# A nanobody against a host attachment protein

A lysine on one of this host attachment protein's helices stands at the centre of the site, offering the nanobody both a hydrocarbon stem and a charged tip. Every structure and outcome here is a computational prediction, untested by experiment.

Target sequence: MKQIGIWLDKQETNGVVLNNGKESFFNIVSELDFYNPKGGARSKTKWGPQDVVQDSKYLEREKHQLKKYFEEIAEQVSDADELAIFGPAETPDKFLDALKTRHSRLADKVKKTETTDSMTQNQFKALVKKSFGADDR

Starting nanobody: QVQLQESGGGLVQAGGSLRLSCAASGSISSNYFMGWYRQAPGKQRELVAVILFSSKYYADSVKGRFTISRDNAKNTVYLQMDSLRPEDTAVYYCNADNPDNPAENYWGQGTQVTVSS

Computed backbone of the complex, before any changes:
Amino acid sequence: MKQIGIWLDKQETNGVVLNNGKESFFNIVSELDFYNPKGGARSKTKWGPQDVVQDSKYLEREKHQLKKYFEEIAEQVSDADELAIFGPAETPDKFLDALKTRHSRLADKVKKTETTDSMTQNQFKALVKKSFGADDR
Amino acid sequence: QVQLQESGGGLVQAGGSLRLSCAASGSISSNYFMGWYRQAPGKQRELVAVILFSSKYYADSVKGRFTISRDNAKNTVYLQMDSLRPEDTAVYYCNADNPDNPAENYWGQGTQVTVSS
């Protein structure tokens, strides 16, 4: 049985793989660049259609990059028998929603989504083992 | 050395509530998982809930009915158990687990929770 726990935010995903007593780790780094309105290339014109169009194009690019990032994660964990998803705020639920849309068989293997703070690799490994009942202590 | 002492167990009717407390003697740093496990007769001990900082995890069987919390000033962890069912009947054990040091894994003596139908 292959059990995978991931902690993800918009910057990166850290994964723990439990497979027949073997433990391994992986990391996926996002290529997302966030729009910075303070440093945007704004003209002297305070308001105008170009500002709206630029913001809309940035938002479309961010949405495309997020989808690409989520697809990379889905590919990495595609062979999981059980999947647990952790991360800040609504990120675990957003990723599960993406799986339900494009990877329904994998989505059916998600046992849990939980909002959690970032933690050390040892803490996250321990949490993943506890969540799957693989804690041998 | 850390010692853990559970309290708050007892007999309650189905649908009722109990609050378990686990007081720790000694120093437990904030990087420990603190939590609750339970064991019914003839069954393996199972995870109920754990807390690390403000992050909480629950077994599916209790999610939405049980709430774990921690009071660092009192060095105490709590389990609020609502909508209790007969299948929740077990001995409940408190646990403090340092994932960075395997020797720092402490268990309480347990408190009996019995839920009658």

Numbering is sequential along each chain, not by an antibody scheme. The lysine is the target's Lys130. At the start, the binder's Phe33, Leu47 and Val50 lie against it, Tyr37 hydrogen-bonds to it, and Asp97 forms a salt bridge with it. The binder's CDR2 reaches the target's Lys112 strand and Asp117 loop, while CDR3 meets the helix near the target's Gln123. All replacements are in the binder, and each design is built on and compared with the best design so far.

## The Asp117 loop and the helix lysines

Ser55→Asn in CDR2 with Asp97→Gln in CDR3 is predicted to improve binding. Asn55 keeps serine's contact with the target's Thr116 and hydrogen bond to the Asp117 backbone, and now packs against Asp117 too. Gln97 trades salt bridges with the target's Lys130 and Arg137 for a hydrogen bond to Lys130, removing a negative charge near the target's Asp135. Either replacement could be responsible, and both carry forward.

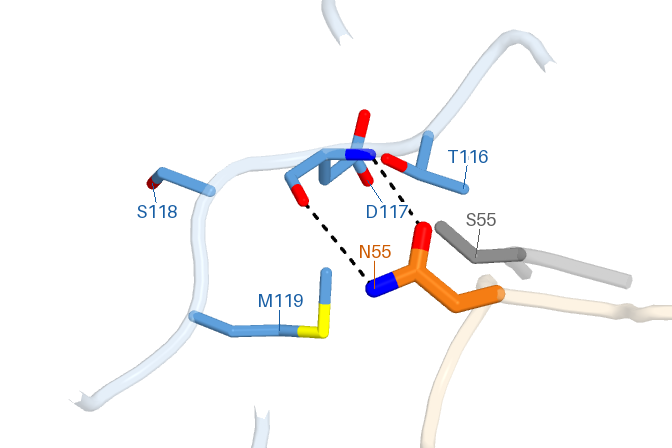
Ser55→Asn beside target residues Thr116 to Met119, with the old side chain gray, the new one orange and the target blue. Each close-up shows one of several predicted models, with close polar atoms joined by dashes; the text counts only contacts that most of the models share.

Pairing Phe53→Gln in CDR2 with Pro102→Glu in CDR3 is predicted to strengthen binding. Phe53 only grazes the target's Gln123, and Gln53 has no lasting contact. Pro102 has none either, whereas Glu102 brushes the target's Lys129. A favorable charge or less exposed hydrophobic surface may help, though such faint contacts settle little. Both replacements are kept.

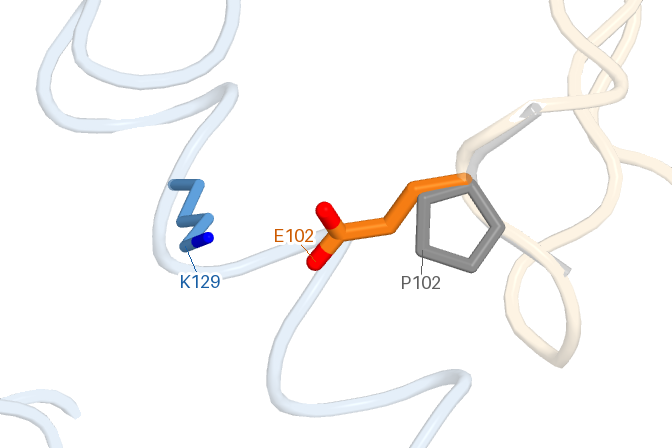
Pro102→Glu near the target's Lys129.

## CDR3 along the helix

Pro99→Gln is predicted to impair binding severely. Proline rests on the target's Gln123, but with glutamine the complex has no reliable modelled arrangement. The longer side chain may not fit against the helix, and Pro99 stays.

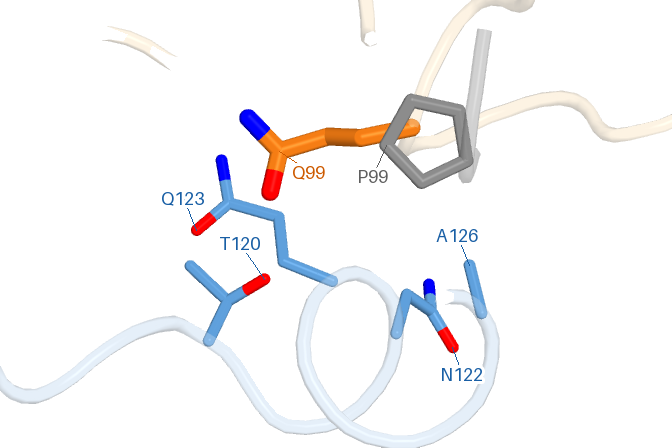
Pro99→Gln, overlaid on the earlier design's pose, near the target's Asn122, Gln123 and Ala126.

With Pro99→Val, binding is predicted to stay about the same. Valine packs against the target's Asn122 as well as Gln123, while the binder's Phe33 loses its contact with Gln123. A compact side chain apparently serves without proline's ring, but offers no reason to switch.

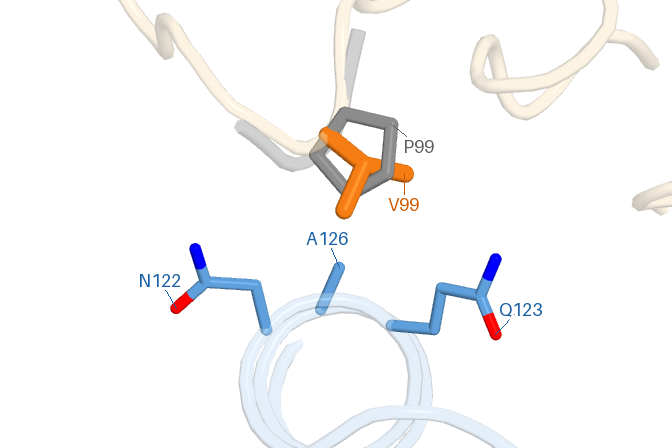
Pro99→Val beside the target's Asn122, Gln123 and Ala126.

Asn95→Asp and Glu102→Arg, both in CDR3, are together predicted to weaken binding. Asp95 loses asparagine's faint contact with the target's Lys130, and Arg102 puts a positive charge near the target's Lys129. Elsewhere, the binder's Tyr37 gains contact with the target's Arg137, and its Lys63 is no longer close to the target's Lys112. Repulsion at position 102 is a plausible cause, though untested alone. Neither replacement is kept.

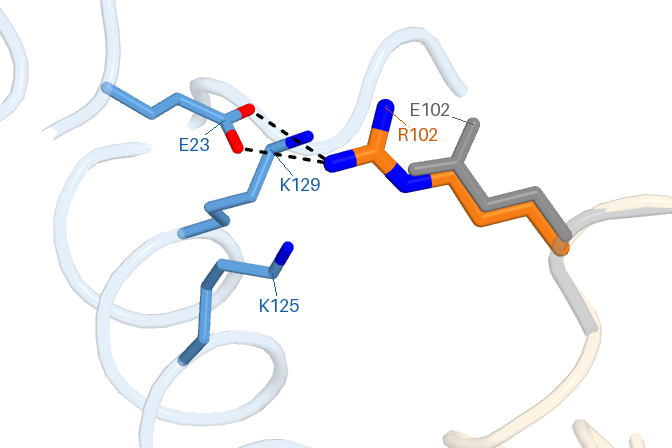
Glu102→Arg near the target's Glu23, Lys125 and Lys129.

## CDR2 between strand and helix

On its own, Tyr57→Leu is predicted to improve binding. Tyrosine spans the target's Phe86, Lys112, Glu114, Leu127 and Ser131. Leucine gives up Phe86 and Glu114, keeps the others and adds Lys130. A smaller aliphatic side chain probably fits better between the target's Leu127 and the lysine stems. This becomes the best design so far.

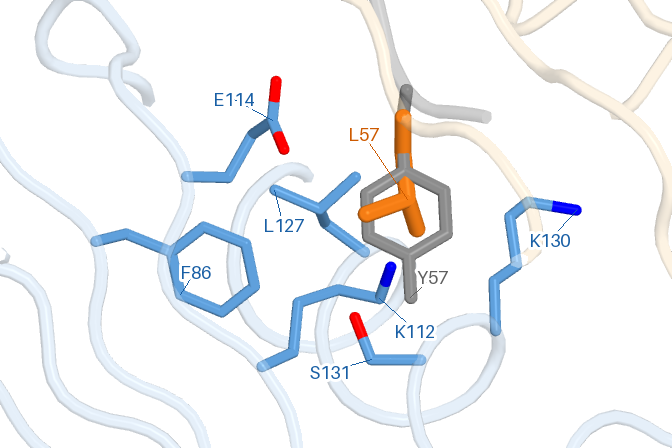
Tyr57→Leu among the target's Phe86, Lys112, Glu114, Leu127, Lys130 and Ser131.

Next door, Tyr58→Leu is predicted to leave binding essentially unchanged. Both residues hydrogen-bond to the target's Lys112 through their own backbone, which likely explains why the ring is dispensable. Tyr58 remains.

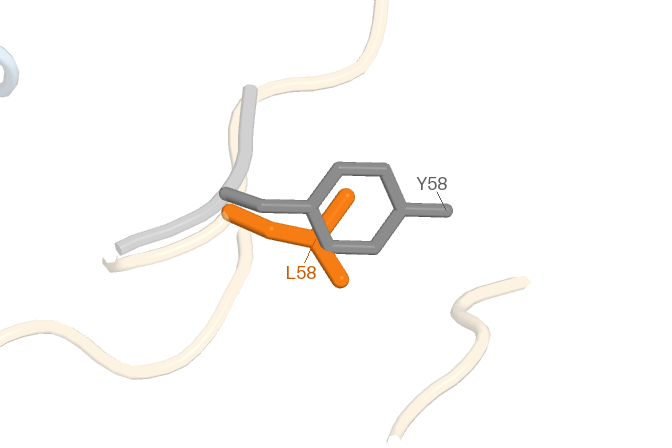
Tyr58→Leu, with no target residue near enough to be drawn.

Combining Val50→Gln with Leu57→Glu is predicted to weaken binding greatly. Both original CDR2 residues pack against the target's Lys130, and without them no dependable pose emerges. Polar groups may be costly in this nonpolar packing, even with lysines nearby. The pair is dropped, with the individual effects unresolved.

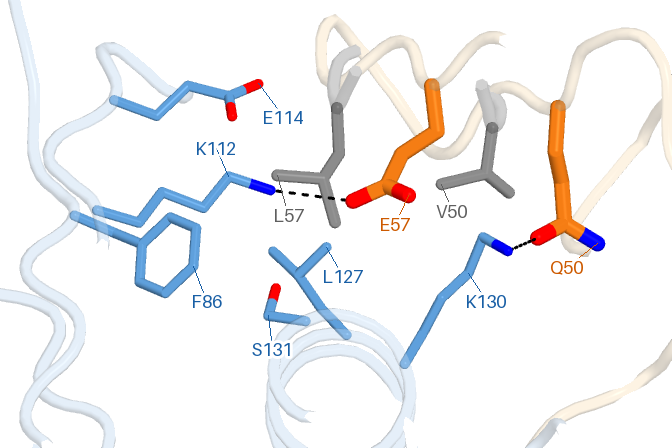
Leu57→Glu and Val50→Gln near the target's Lys112, Glu114, Leu127 and Lys130.

## The rim of the site

Pro99→Thr with Asn105→Arg, both in CDR3, is predicted to make little difference to binding. Threonine maintains the contact with the target's Gln123, though the binder's Phe33 again loses its own. Asn105 has no stable partner at this stage, and arginine merely skims the target's Asp136 and Arg137, probably too lightly to matter. Neither is adopted.

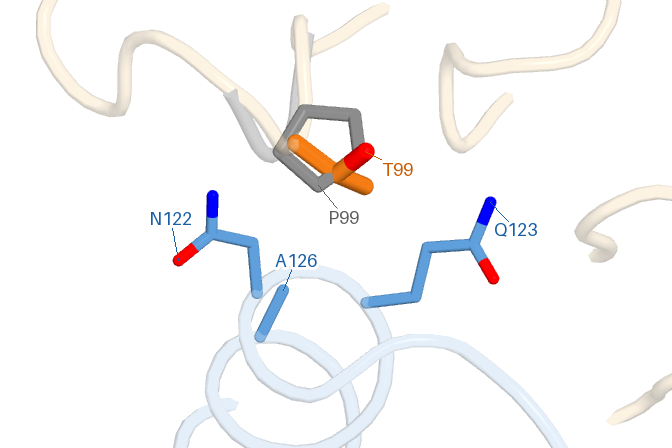
Pro99→Thr beside the target's Asn122, Gln123 and Ala126.

The design with Asn55→Thr and Asn95→Arg is predicted to impair binding. Thr55 still touches the target's Thr116 but loses both the packing on Asp117 and the hydrogen bond to its backbone. Arg95 gains a salt bridge and a hydrogen bond with the target's Asp135, yet brings positive charge near the target's Lys130. The lost loop bond or the repulsion could outweigh those gains, and both asparagines stay.

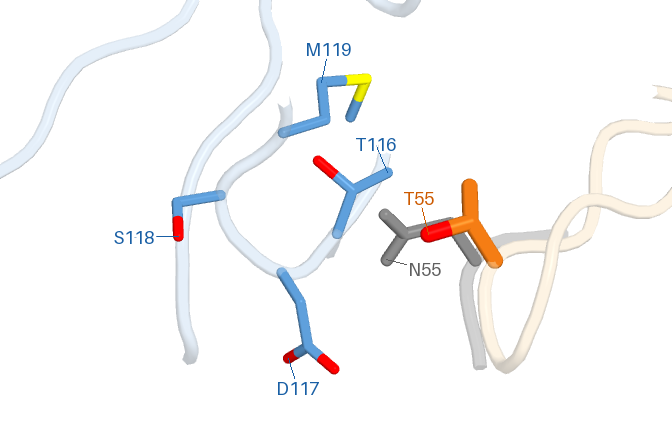
Asn55→Thr beside target residues Thr116 to Met119.

Shortening an acid, Glu102→Asp, is predicted to have no appreciable effect on binding. In the best design so far, Glu102 forms a salt bridge with the target's Lys129 but also lies near the target's Glu23. Aspartate engages neither, so the lost attraction and lost repulsion may cancel. Glu102 is retained.

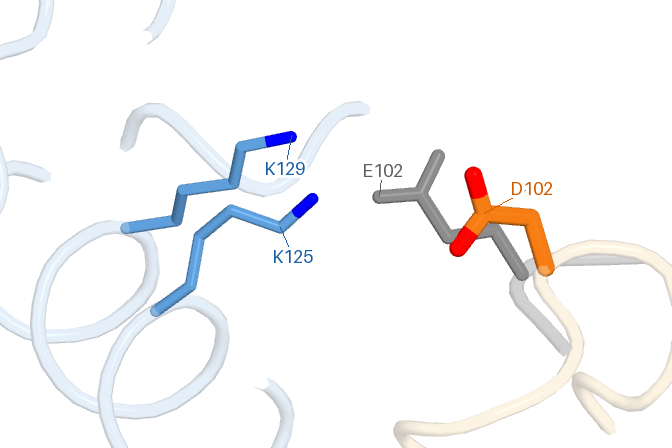
Glu102→Asp near the target's Lys125 and Lys129.

Together, Tyr58→Arg and Asp100→Thr are predicted to impair binding sharply. Tyr58 supplies the backbone bond to the target's Lys112, and Asp100 in CDR3 hydrogen-bonds to the target's Asn122. The variant cannot be placed on the target with confidence. Arginine near Lys112 or loss of the Asn122 bond might be responsible, and neither replacement is kept.

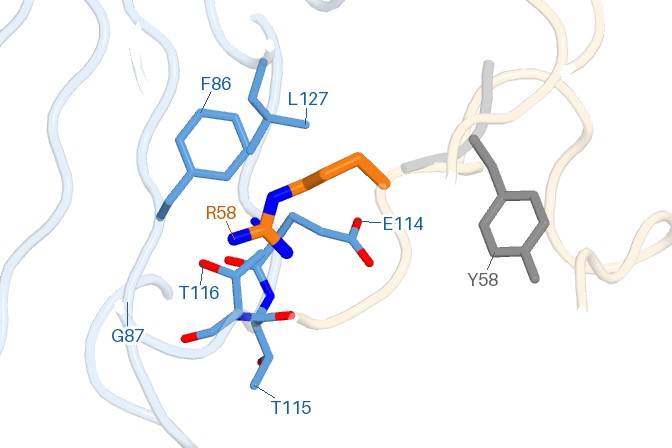
Tyr58→Arg, overlaid on the earlier design's pose, near the target's Phe86, Glu114, Thr116 and Leu127.

## CDR2 at the Asp117 loop

Asn55→Asp alongside Leu57→Glu is predicted to weaken binding drastically. No trustworthy pose remains to compare with Asn55's hold on the target's Asp117 or Leu57's packing on the target's Leu127. Adding acids near the target's Asp117 and Glu114 plausibly causes repulsion, and both are discarded.

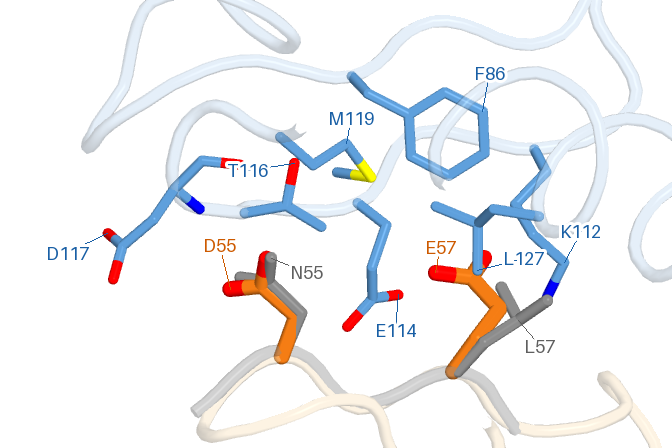
Leu57→Glu and Asn55→Asp, overlaid on the earlier design's pose, near the target's Glu114, Asp117 and Leu127.

The single replacement Asn55→Arg is predicted to impair binding. Arginine keeps the packing and backbone hydrogen bond at the target's Asp117, adds a bond to the Ser118 backbone, and exchanges contact with Thr116 for Met119. These contacts do not explain the decline, although ordering a long, flexible side chain may carry a cost. Asn55 stays.

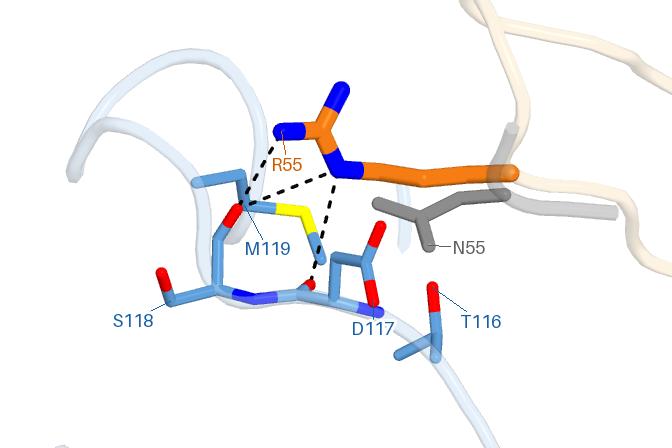
Asn55→Arg beside target residues Thr116 to Met119.

For Asn55→Glu with Leu57→Tyr, the change is predicted to weaken binding by a wide margin. The pose becomes too uncertain to tell what survives of the contacts with the target's loop and helix. Earlier designs accommodate Tyr57, so suspicion falls more on Glu55 beside the target's Asp117, though it is not tested alone. Both are set aside.

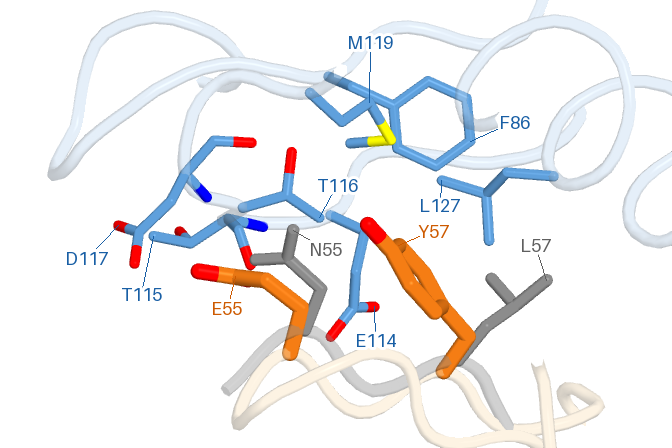
Leu57→Tyr and Asn55→Glu, overlaid on the earlier design's pose, near the target's Glu114, Asp117 and Leu127.

## Around Gln123 and Leu127

Pro99→Thr plus Asp100→Tyr is predicted to impair binding. Thr99 stays against the target's Gln123, which the binder's Phe33 no longer touches. Tyr100 packs on the target's Asn122 where aspartate makes a hydrogen bond. Since Thr99 is tolerated in another pairing, losing that bond is the likelier cause. The pair is not kept.

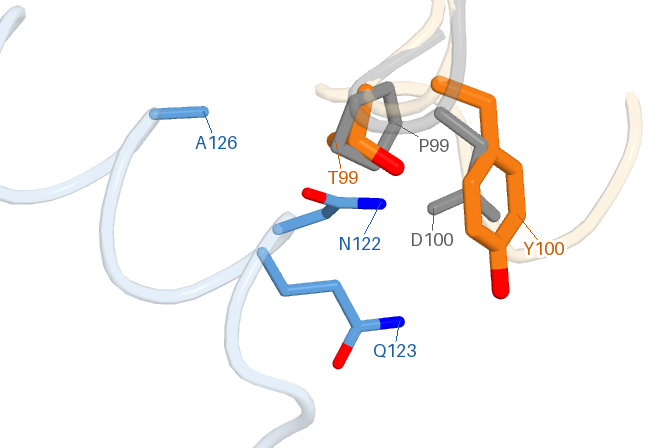
Pro99→Thr and Asp100→Tyr beside the target's Asn122, Gln123 and Ala126.

With Leu57→Ile and Pro99→Ala, binding is predicted to hold roughly steady. Isoleucine keeps the target's Lys112 and Leu127 but trades Lys130 and Ser131 for Phe86 and Glu114. Alanine still meets the target's Gln123, while the binder's Phe33 loses that contact. Both positions seem to accept a compact nonpolar alternative, and the best design so far stands.

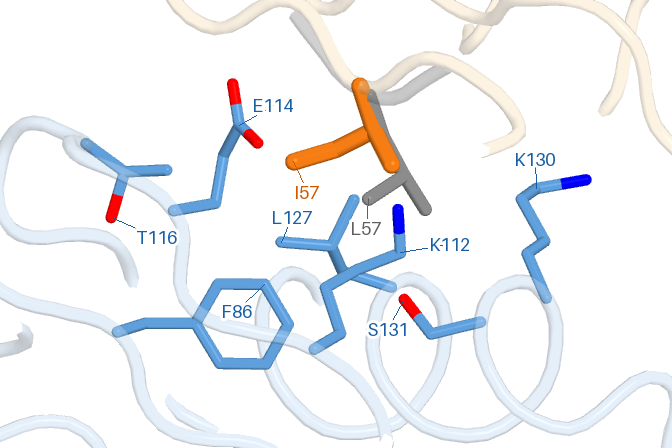
Leu57→Ile among the target's Phe86, Lys112, Glu114, Leu127 and Lys130.

## What the target wants from a binder

The overall best design carries Phe53→Gln, Ser55→Asn, Tyr57→Leu, Asp97→Gln and Pro102→Glu. Its interface is modelled with confidence, and it is predicted to bind much more strongly than the starting nanobody.

Final sequence: QVQLQESGGGLVQAGGSLRLSCAASGSISSNYFMGWYRQAPGKQRELVAVILQSNKLYADSVKGRFTISRDNAKNTVYLQMDSLRPEDTAVYYCNAQNPDNEAENYWGQGTQVTVSS

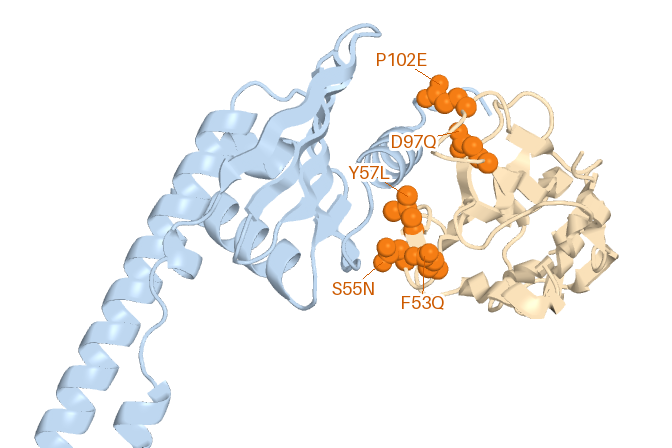
The final complex, with the target pale blue, the binder pale orange and the side chains that differ from the start as orange spheres.

The predictions favor surrounding the target's Lys130 with nonpolar side chains at binder positions 33, 47, 50 and 57, plus neutral hydrogen bonds from Tyr37 and Gln97. Position 57 has the clearest evidence, with leucine preferred over tyrosine. The binder's Asp60 and Lys63 pair with the target's Lys112 and Glu114, while position 58 contributes through its backbone.

At the target's Asp117 loop, they favor small, neutral hydrogen-bonding residues, the binder's Ser54 and Asn55. Along the helix, they favor a compact residue at binder position 99 against the target's Gln123, Asp100 bonded to the target's Asn122, and an acid at 102, with or without a salt bridge.

The replacements to avoid are glutamine at binder position 99 and arginine at 55. On evidence from paired replacements only, the predictions also disfavor acids at 55 or 57, threonine at 55, glutamine at 50, charges at 95, arginine at 58 or 102, and giving up Asp100.